# An antibody Fv against a secreted gammaproteobacterial protein

The Fv covers a patch of strands, loops and a little helix on its target, a secreted protein from Gammaproteobacteria. Acidic side chains lie among tyrosines and aliphatic residues on this surface.

Target sequence: MHKLFLLKSIAILLVFSPQSYAHFPLMNCYYEEANVTCQAGYSDGSSAIDYVVKMYDYEDNLIAKATTDKASKATFSHPNQDFYLIFDAGHESPVEVDIVEIKKR

Starting Fv: VH: EVQLVESGAEVKKPGSSVKVSCKASGYTFNDYAIHWVRQAPGQGLEWMGGILPIFGKAYYAQKFQGRVTITADESTSTAYMELSSLRSEDTAVYYCARAVRLYKGIYDVWGQGTTVTVSS VL: QSALTQPASVSGSLGQSVTISCTGTSSDVRFGLTVSWYQQHPGKAPNLMIYENNRASGVSNRFSGSKSGNTASLTISGLQAEDEADYYCSSRTGFYGYVFGGGTKLTVL

Folding the sequences together gives this model.
């Protein structure tokens, strides 16, 4: 359900003032053929270009990284293990996407 | 009005299992993780594991891996924790707690606690 | 069981301030190092007091949180008799890893 991504943010954002934060980092990841593709960005719709997205296993070891392109997308080969992804834009808590949140596009 | 209500106290023999329930009300059950925390008499709080009900994803402290099973029933807004192969050192109060923000482990609502006594 | 170190006890006089420390073993920035604080009176469930240096709803402004490096601190000013309780810090130690400190008994003199 696409609401899950928004509900995670909405449940916490009920205490946020929109005027206090013009934007904050967001990331949506999905399966695309043999790959995991992550679209990074900000809540105001602006792009996240040339940012490193990191992939970790469930023992918290870094297993891959990819840099967002001009479309704000970072692409990974599909690993043979459980993983999560981190997008750290540097001004808010990092964005975390777990394997269980990832769906086919 | 957000509440977590746990099942009643239990007395168990070593080697048996216990299943504690945690009924949630006053909020959308799938929007928050439920974690389980125990406290032995005179001791501190010990994290056991949790579940993300919306994904059905359970996770466990390494100490309890293989002995604990955490589940959730969305239709009844109830989480469960089952601990098997009970020993006397499992005597404790078992709390369920709601975790705000899916992954942060910040516990804003707690159950009243379920006392489990393991004795011969 | 805890990777977070707290003093076993602290004490302070009515009206004074006390600080309870919580020292971890990791400065991992992946998760934004989140520390929360819980108060527990005898026979009761814990109550959330502080999360990410913010007060939980309904918590007195006498309670404040801070952190520096691997140490988080809970400061209680204007001590009152009802502040006498056990205090626990909690932190995230991995993507699905969580821990409590050993707890601190606060005595109000």
């Amino acid at each position: 359900m696409h609401k899950l991504f928004l509900l995670k943010s909405i449940a916490i954002l009920l205490v946020f003032s929109p005027q206090s934060y013009a934007h904050f980092p967001l990331m949506n990841c999905y399966y695309e053929e043999a790959n995991v593709t992550c679209q990074a960005g900000y809540s105001d719709g602006s792009s996240a270009i040339d940012y490193v997205v990191k992939m970790y296993d469930y023992e918290d070891n870094l297993i891959a990284k990819a840099t967002t392109d001009k479309a704000s997308k970072a692409t990974f080969s599909h690993p043979n293990q459980d993983f999560y992804l981190i997008f750290d834009a540097g001004h808010e808590s990092p964005v975390e996407v777990d394997i269980v949140e990832i769906k086919k596009r | 009005e957000v509440q977590l209500v746990e099942s009643g106290a239990e007395v168990k023999k070593p080697g048996s299992s216990v299943k504690v329930s945690c009924k949630a009300s006053g909020y959308t059950f799938n929007d928050y993780a439920i974690h389980w925390v125990r406290q032995a008499p005179g001791q501190g709080l010990e994290w056991m594991g949790g579940i993300l009900p919306i994904f059905g994803k359970a996770y466990y402290a390494q100490k309890f891996q293989g002995r604990v099973t955490i589940t959730a029933d969305e239709s009844t807004s109830t989480a469960y924790m089952e601990l098997s192969s009970l020993r006397s050192e499992d005597t404790a109060v078992y709390y369920c707690a709601r975790a705000v923000r899916l992954y942060k482990g910040i516990y804003d609502v707690w159950g009243q606690g379920t006392t489990v006594t393991v004795s011969s | 069981q805890s990777a977070l170190t707290q003093p076993a006890s602290v004490s302070g006089s009515l009206g004074q301030s006390v600080t309870i420390s919580c020292t971890g073993t990791s400065s991992d920035v992946r998760f934004g190092l989140t520390v929360s604080w819980y108060q527990q009176h005898p026979g009761k469930a814990p109550n959330l007091m502080i999360y990410e240096n913010n007060r939980a709803s309904g918590v007195s402004n006498r309670f404040s949180g801070s952190k520096s490096g691997n140490t988080a601190s809970l400061t209680i000013s204007g001590l009152q008799a009802e502040d006498e309780a056990d205090y626990y810090c909690s932190s995230r130690t991995g993507f699905y890893g969580y821990v409590f400190g050993g707890g601190t008994k606060l005595t109000v003199l």

Numbering is sequential along each chain, not by an antibody scheme. The heavy chain sits mainly over the target's helical V100 and E101. The light chain covers target strand residues Y56, Y84, E96 and D98 and loop residues Y58 and D60. Below, residues without a heavy-chain or light-chain label belong to the target.

All structures and binding outcomes here are computed predictions, untested by experiment. Each mutant is made from, and compared with, the incumbent, the best design so far.

## 1. Heavy-chain Y103R and light-chain F95I

Heavy-chain Y103, in CDR-H3, rests on D98 and E101 and hydrogen-bonds to the latter. Light-chain F95, in CDR-L3, lies against Y84, E96 and D98.

The pair is predicted to be strongly deleterious. No reliable complex emerges, perhaps because two flat packing surfaces disappear together.

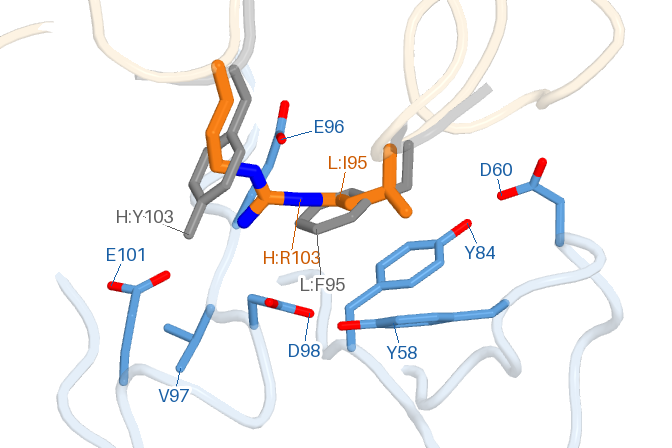
Heavy-chain Y103R and light-chain F95I are overlaid on the incumbent's pose, with old side chains gray, new ones orange and target residues, including Y84, D98 and E101, blue. Here and below, any dashes link polar atoms that lie close in one sampled model; the text goes by what most predictions agree on, which may be fewer bonds.

## 2. Heavy-chain R101E and light-chain F95L

Heavy-chain R101, in CDR-H3, has no lasting target contact, while light-chain F95 covers Y84, E96 and D98.

Predicted affinity decreases, and the Fv's placement is uncertain. Leucine may be a poor substitute for a ring, or the acidic surface may repel the added glutamate.

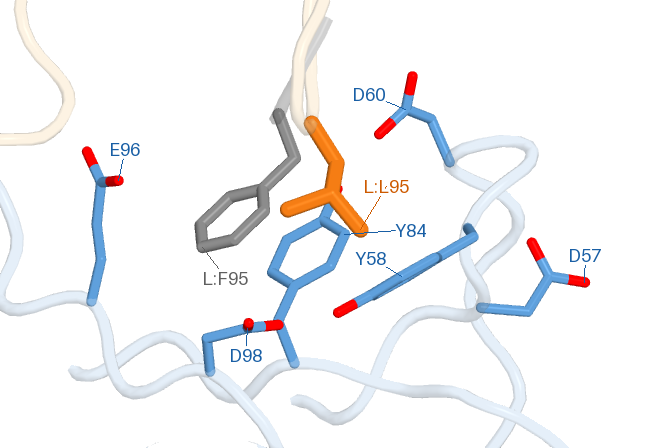
Light-chain F95L is overlaid on the incumbent's pose near Y84, E96 and D98.

## 3. Heavy-chain F55Y and light-chain Y96H

Heavy-chain F55, in CDR-H2, leans on V100 and E101. Light-chain Y96, in CDR-L3, touches Y58 and D98 and hydrogen-bonds to D98.

Predicted affinity increases greatly, and this mutant becomes the incumbent. The new tyrosine keeps both helix contacts, while the histidine retains only Y58. In the shifted pose, light-chain R30 reaches I86 but loses its salt bridge to D60. These contacts do not readily explain the gain, and neither mutation can be credited alone.

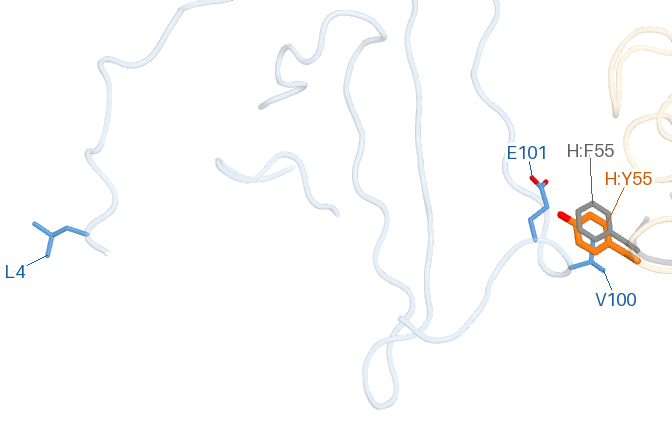
Heavy-chain F55Y appears with L4, V100 and E101.

## 4. Heavy-chain K57M and heavy-chain L102Y

Heavy-chain K57, in CDR-H2, lies against Y58 and V100 and forms a salt bridge with D82. Heavy-chain L102, in CDR-H3, has no consistent partner.

By the model, this mutant is less likely to bind. Methionine only grazes Y58, D98 and V100, and the tyrosine gains no stable contact. Lost charge pairing and looser packing are plausible causes.

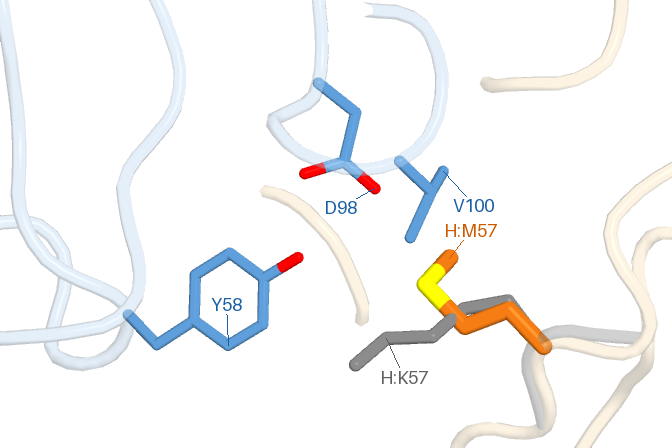
Heavy-chain K57M is shown near Y58, D98 and V100, with the incumbent overlaid on the mutant's pose.

## 5. Heavy-chain K57M and light-chain G94H

The lysine contacting Y58, V100 and D82 changes again, now alongside light-chain G94, a CDR-L3 residue that brushes D60.

Predicted affinity decreases sharply, leaving no dependable pose. Beyond the loss of lysine, the loop may need glycine's small size or backbone freedom.

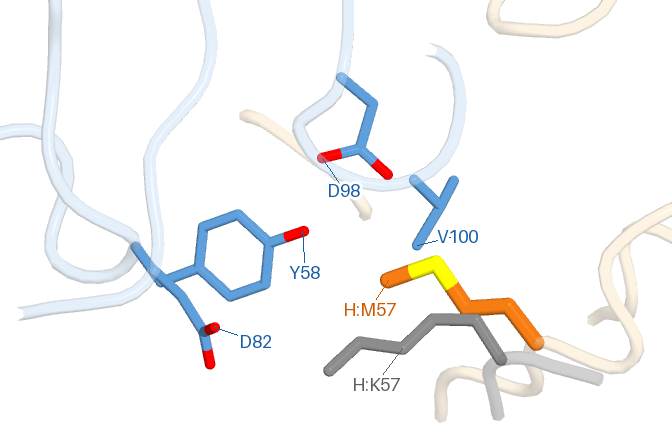
Heavy-chain K57M appears with Y58, D82, D98 and V100.

## 6. Heavy-chain Y103W and light-chain R92Y

Heavy-chain Y103 touches D98 and hydrogen-bonds to E101. Light-chain R92, in CDR-L3, forms a salt bridge with E96.

The model makes this mutant far less likely to bind and cannot place it reliably. Tryptophan lacks the hydroxyl and tyrosine lacks the charge, so two links to target carboxylates are probably compromised.

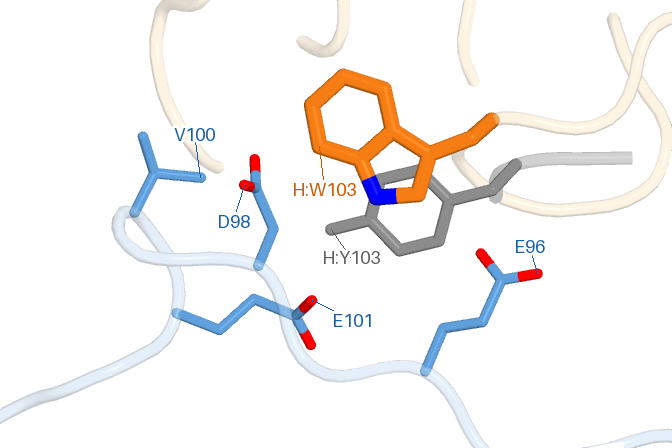
Heavy-chain Y103W is overlaid on the incumbent's pose near E96, D98, V100 and E101.

## 7. Heavy-chain K57Y and light-chain F95D

Heavy-chain K57 meets Y58, V100 and D82. In this incumbent, light-chain F95 nestles among Y58, Y84, E96 and D98, and its backbone hydrogen-bonds to D60.

The predicted effect is severely deleterious, with no well-defined complex. An aspartate beside E96 and D98 is likely to be repelled, and removing the lysine may add to the cost.

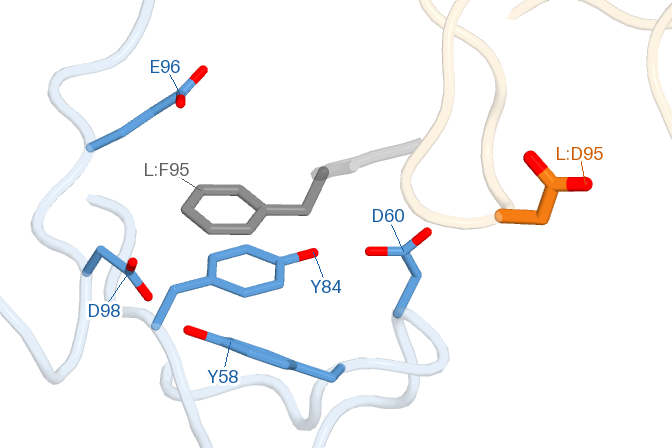
Light-chain F95D is overlaid on the incumbent's pose near Y84, E96 and D98.

## 8. Light-chain F95V and light-chain H96M

Two neighboring rings are replaced: light-chain F95, which spans Y58, Y84, E96 and D98, and light-chain H96, which touches Y58.

A large decrease in predicted affinity follows, and the binding geometry is unresolved. Nonaromatic side chains may fit the target's tyrosines less well.

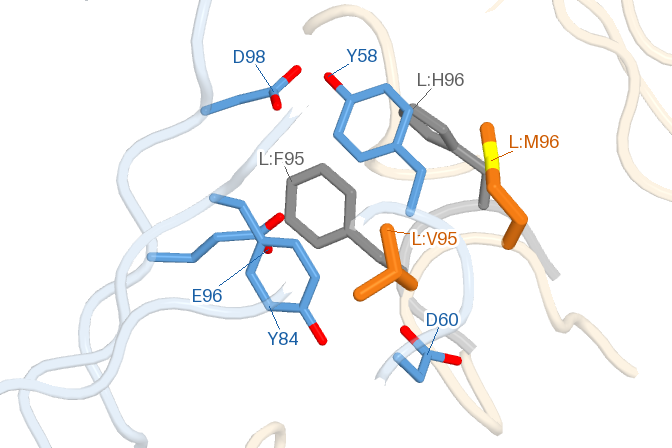
Light-chain F95V and light-chain H96M appear with Y58, Y84, E96 and D98.

## 9. Light-chain R30E and light-chain G94Y

Light-chain R30, in CDR-L1, lies along Y56 and I86 and hydrogen-bonds to Y84 and the D60 backbone. Light-chain G94 just reaches D60.

This combination is predicted to be highly deleterious, and it yields no trustworthy pose. Glutamate cannot donate arginine's hydrogen bonds and may repel D60, while tyrosine may crowd the loop.

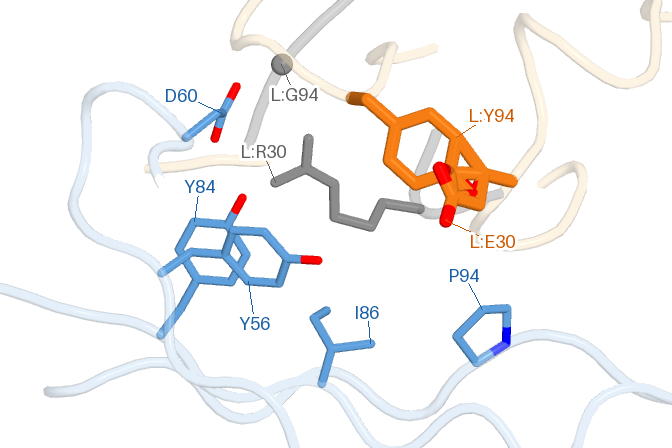
Light-chain R30E and light-chain G94Y appear with Y56, D60, Y84 and I86.

## 10. Heavy-chain Y55R and light-chain R92K

Heavy-chain Y55 rests on V100 and E101, and light-chain R92 pairs with E96.

Modelled affinity decreases steeply. Yet the lysine keeps the E96 salt bridge, and the new arginine touches V100 and pairs with D82. As the pose shifts, light-chain F31 meets E96, heavy-chain K57 leaves Y58, and light-chain F95 loses its backbone bond to D60. Salt bridges apparently cannot make up for the lost ring or altered fit.

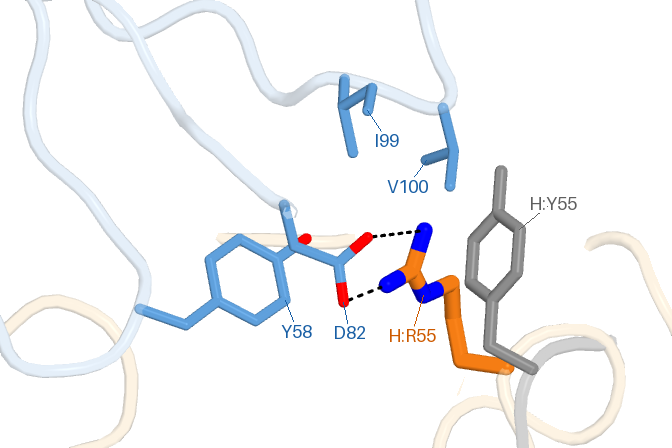
Heavy-chain Y55R is shown near Y58, D82 and V100, with the incumbent overlaid on the mutant's pose.

## 11. Light-chain V29I and light-chain R30G

In CDR-L1, light-chain V29 skims D88 and P94, while light-chain R30 engages Y56, D60, Y84 and I86.

Binding becomes much less likely, by the model, and no convincing pose remains. Losing the arginine's packing and hydrogen bonds is a likely cause, though the isoleucine may contribute.

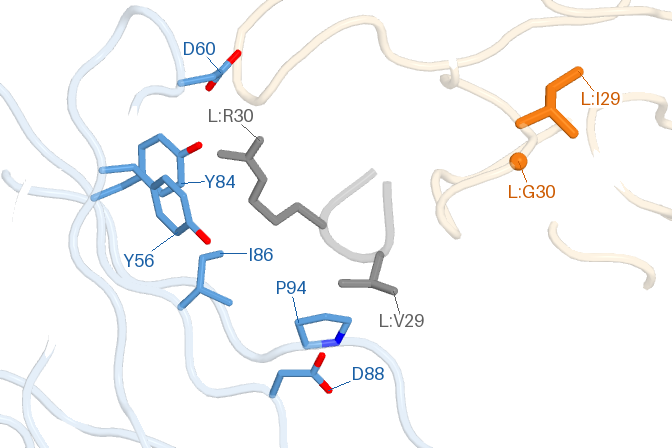
Light-chain V29I and light-chain R30G are overlaid on the incumbent's pose near Y56, D60, Y84 and P94.

## 12. Heavy-chain D31N and heavy-chain L102I

Neither heavy-chain D31, in CDR-H1, nor heavy-chain L102 contacts the target consistently.

Together the mutations are predicted to be deleterious. The pose shifts, but neither replacement finds a stable partner, so the contacts leave this result unexplained.

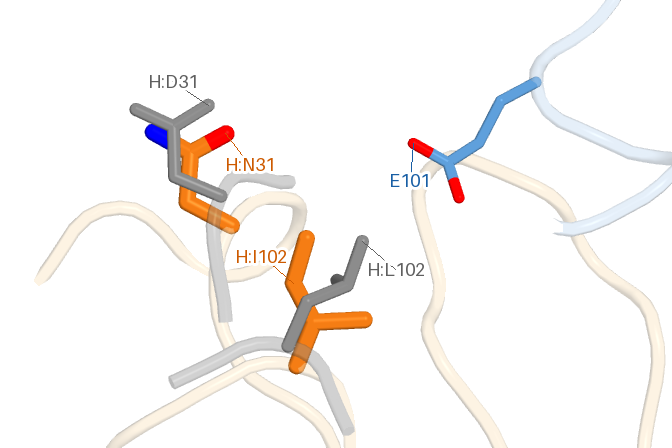
Heavy-chain D31N and heavy-chain L102I are drawn with target E101.

## 13. Light-chain V29T and light-chain F95H

Light-chain V29 lightly contacts D88 and P94. Light-chain F95 presses against Y58, Y84, E96 and D98.

The pair is predicted to be beneficial, giving a new incumbent. Threonine only grazes P94. Histidine keeps Y58, Y84 and the backbone bond to D60, and adds hydrogen bonds to E96 and D98. A polar ring plausibly suits this aromatic, acidic site, although its effect is not isolated.

The pose also moves. Heavy-chain I54 reaches V100, heavy-chain K57 leaves Y58, and heavy-chain Y55 trades E101 for Y58 and a hydrogen bond to D82.

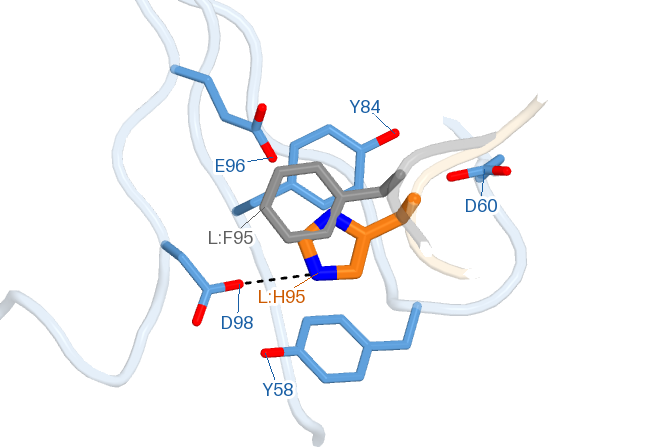
Light-chain F95H appears with Y58, D60, Y84, E96 and D98.

## 14. Heavy-chain R101G and light-chain H96Y

Heavy-chain R101 now forms a salt bridge with target E101, and light-chain H96 touches Y58.

Predicted affinity increases, and both mutations pass into the incumbent. Glycine makes no lasting contact, but the restored tyrosine keeps Y58 and regains its packing and hydrogen bond with D98. The pose readjusts: heavy-chain Y55 returns from Y58 and D82 to E101, heavy-chain K57 regains Y58 and V100, and heavy-chain I54 leaves V100. The D98 bond, a more flexible CDR-H3, or both may outweigh the lost salt bridge.

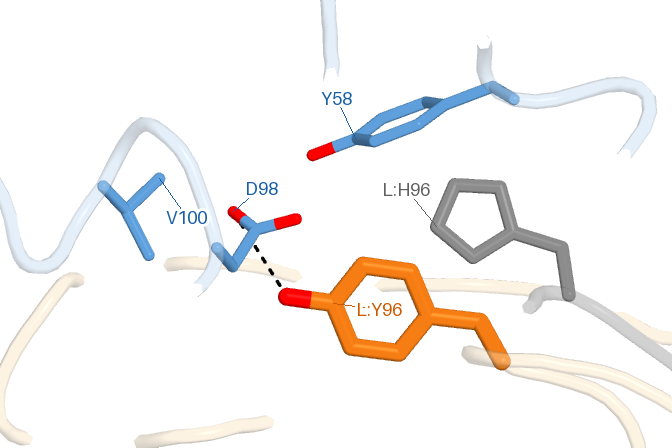
Light-chain H96Y appears with Y58, D98 and V100.

## 15. Heavy-chain K57Y and heavy-chain L102R

Heavy-chain K57 lies on Y58 and V100, and heavy-chain L102 now touches E101.

The model finds this mutant less likely to bind. Tyrosine retains only V100, while arginine forms a salt bridge with E101. Light-chain H95 gains contact with Y58, but heavy-chain Y103 loses a hydrogen bond to the D98 backbone. The losses may exceed the value of the new charge pair.

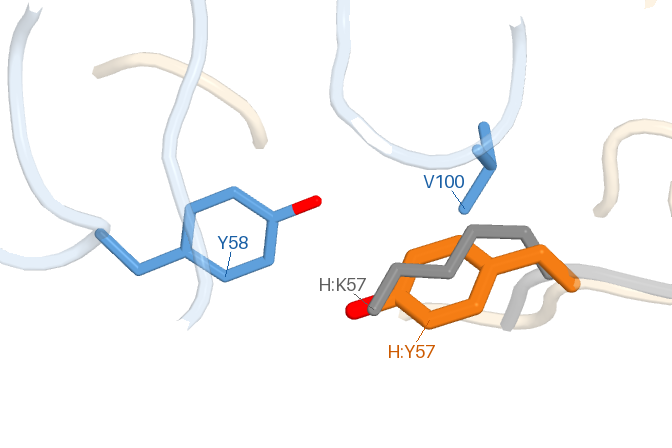
Heavy-chain K57Y appears with Y58 and V100.

## The resulting design and what the target wants

Mutant 14 is best overall, with a confidently modelled interface and far higher predicted affinity than the start. It carries heavy-chain F55Y, heavy-chain R101G, light-chain V29T and light-chain F95H.

Final Fv: VH: EVQLVESGAEVKKPGSSVKVSCKASGYTFNDYAIHWVRQAPGQGLEWMGGILPIYGKAYYAQKFQGRVTITADESTSTAYMELSSLRSEDTAVYYCARAVGLYKGIYDVWGQGTTVTVSS VL: QSALTQPASVSGSLGQSVTISCTGTSSDTRFGLTVSWYQQHPGKAPNLMIYENNRASGVSNRFSGSKSGNTASLTISGLQAEDEADYYCSSRTGHYGYVFGGGTKLTVL

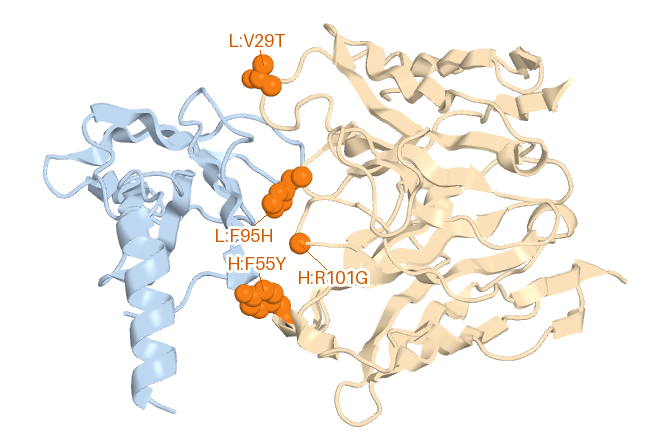
The final complex shows the target in pale blue and the Fv in pale orange, with side chains that differ from the start as orange spheres.

Because mutations come in pairs, single-position preferences are inferences. The predictions favor hydrogen-bonding rings over E96, D98 and E101, namely light-chain H95, light-chain Y96 and heavy-chain Y103, though histidine is also tolerated at light-chain 96. They favor arginine at light-chain 30, for packing and bonds to D60 and Y84, and at light-chain 92, opposite E96. Beside V100, they favor heavy-chain Y55 and heavy-chain K57.

The predictions disfavor aliphatic or acidic residues at light-chain 95, bulky replacements for light-chain G94, and the changes tried at heavy-chain L102. Although the patch is acidic, every mutant that introduces an arginine has lower predicted affinity, so avoid trading well-packed side chains for positive charge alone.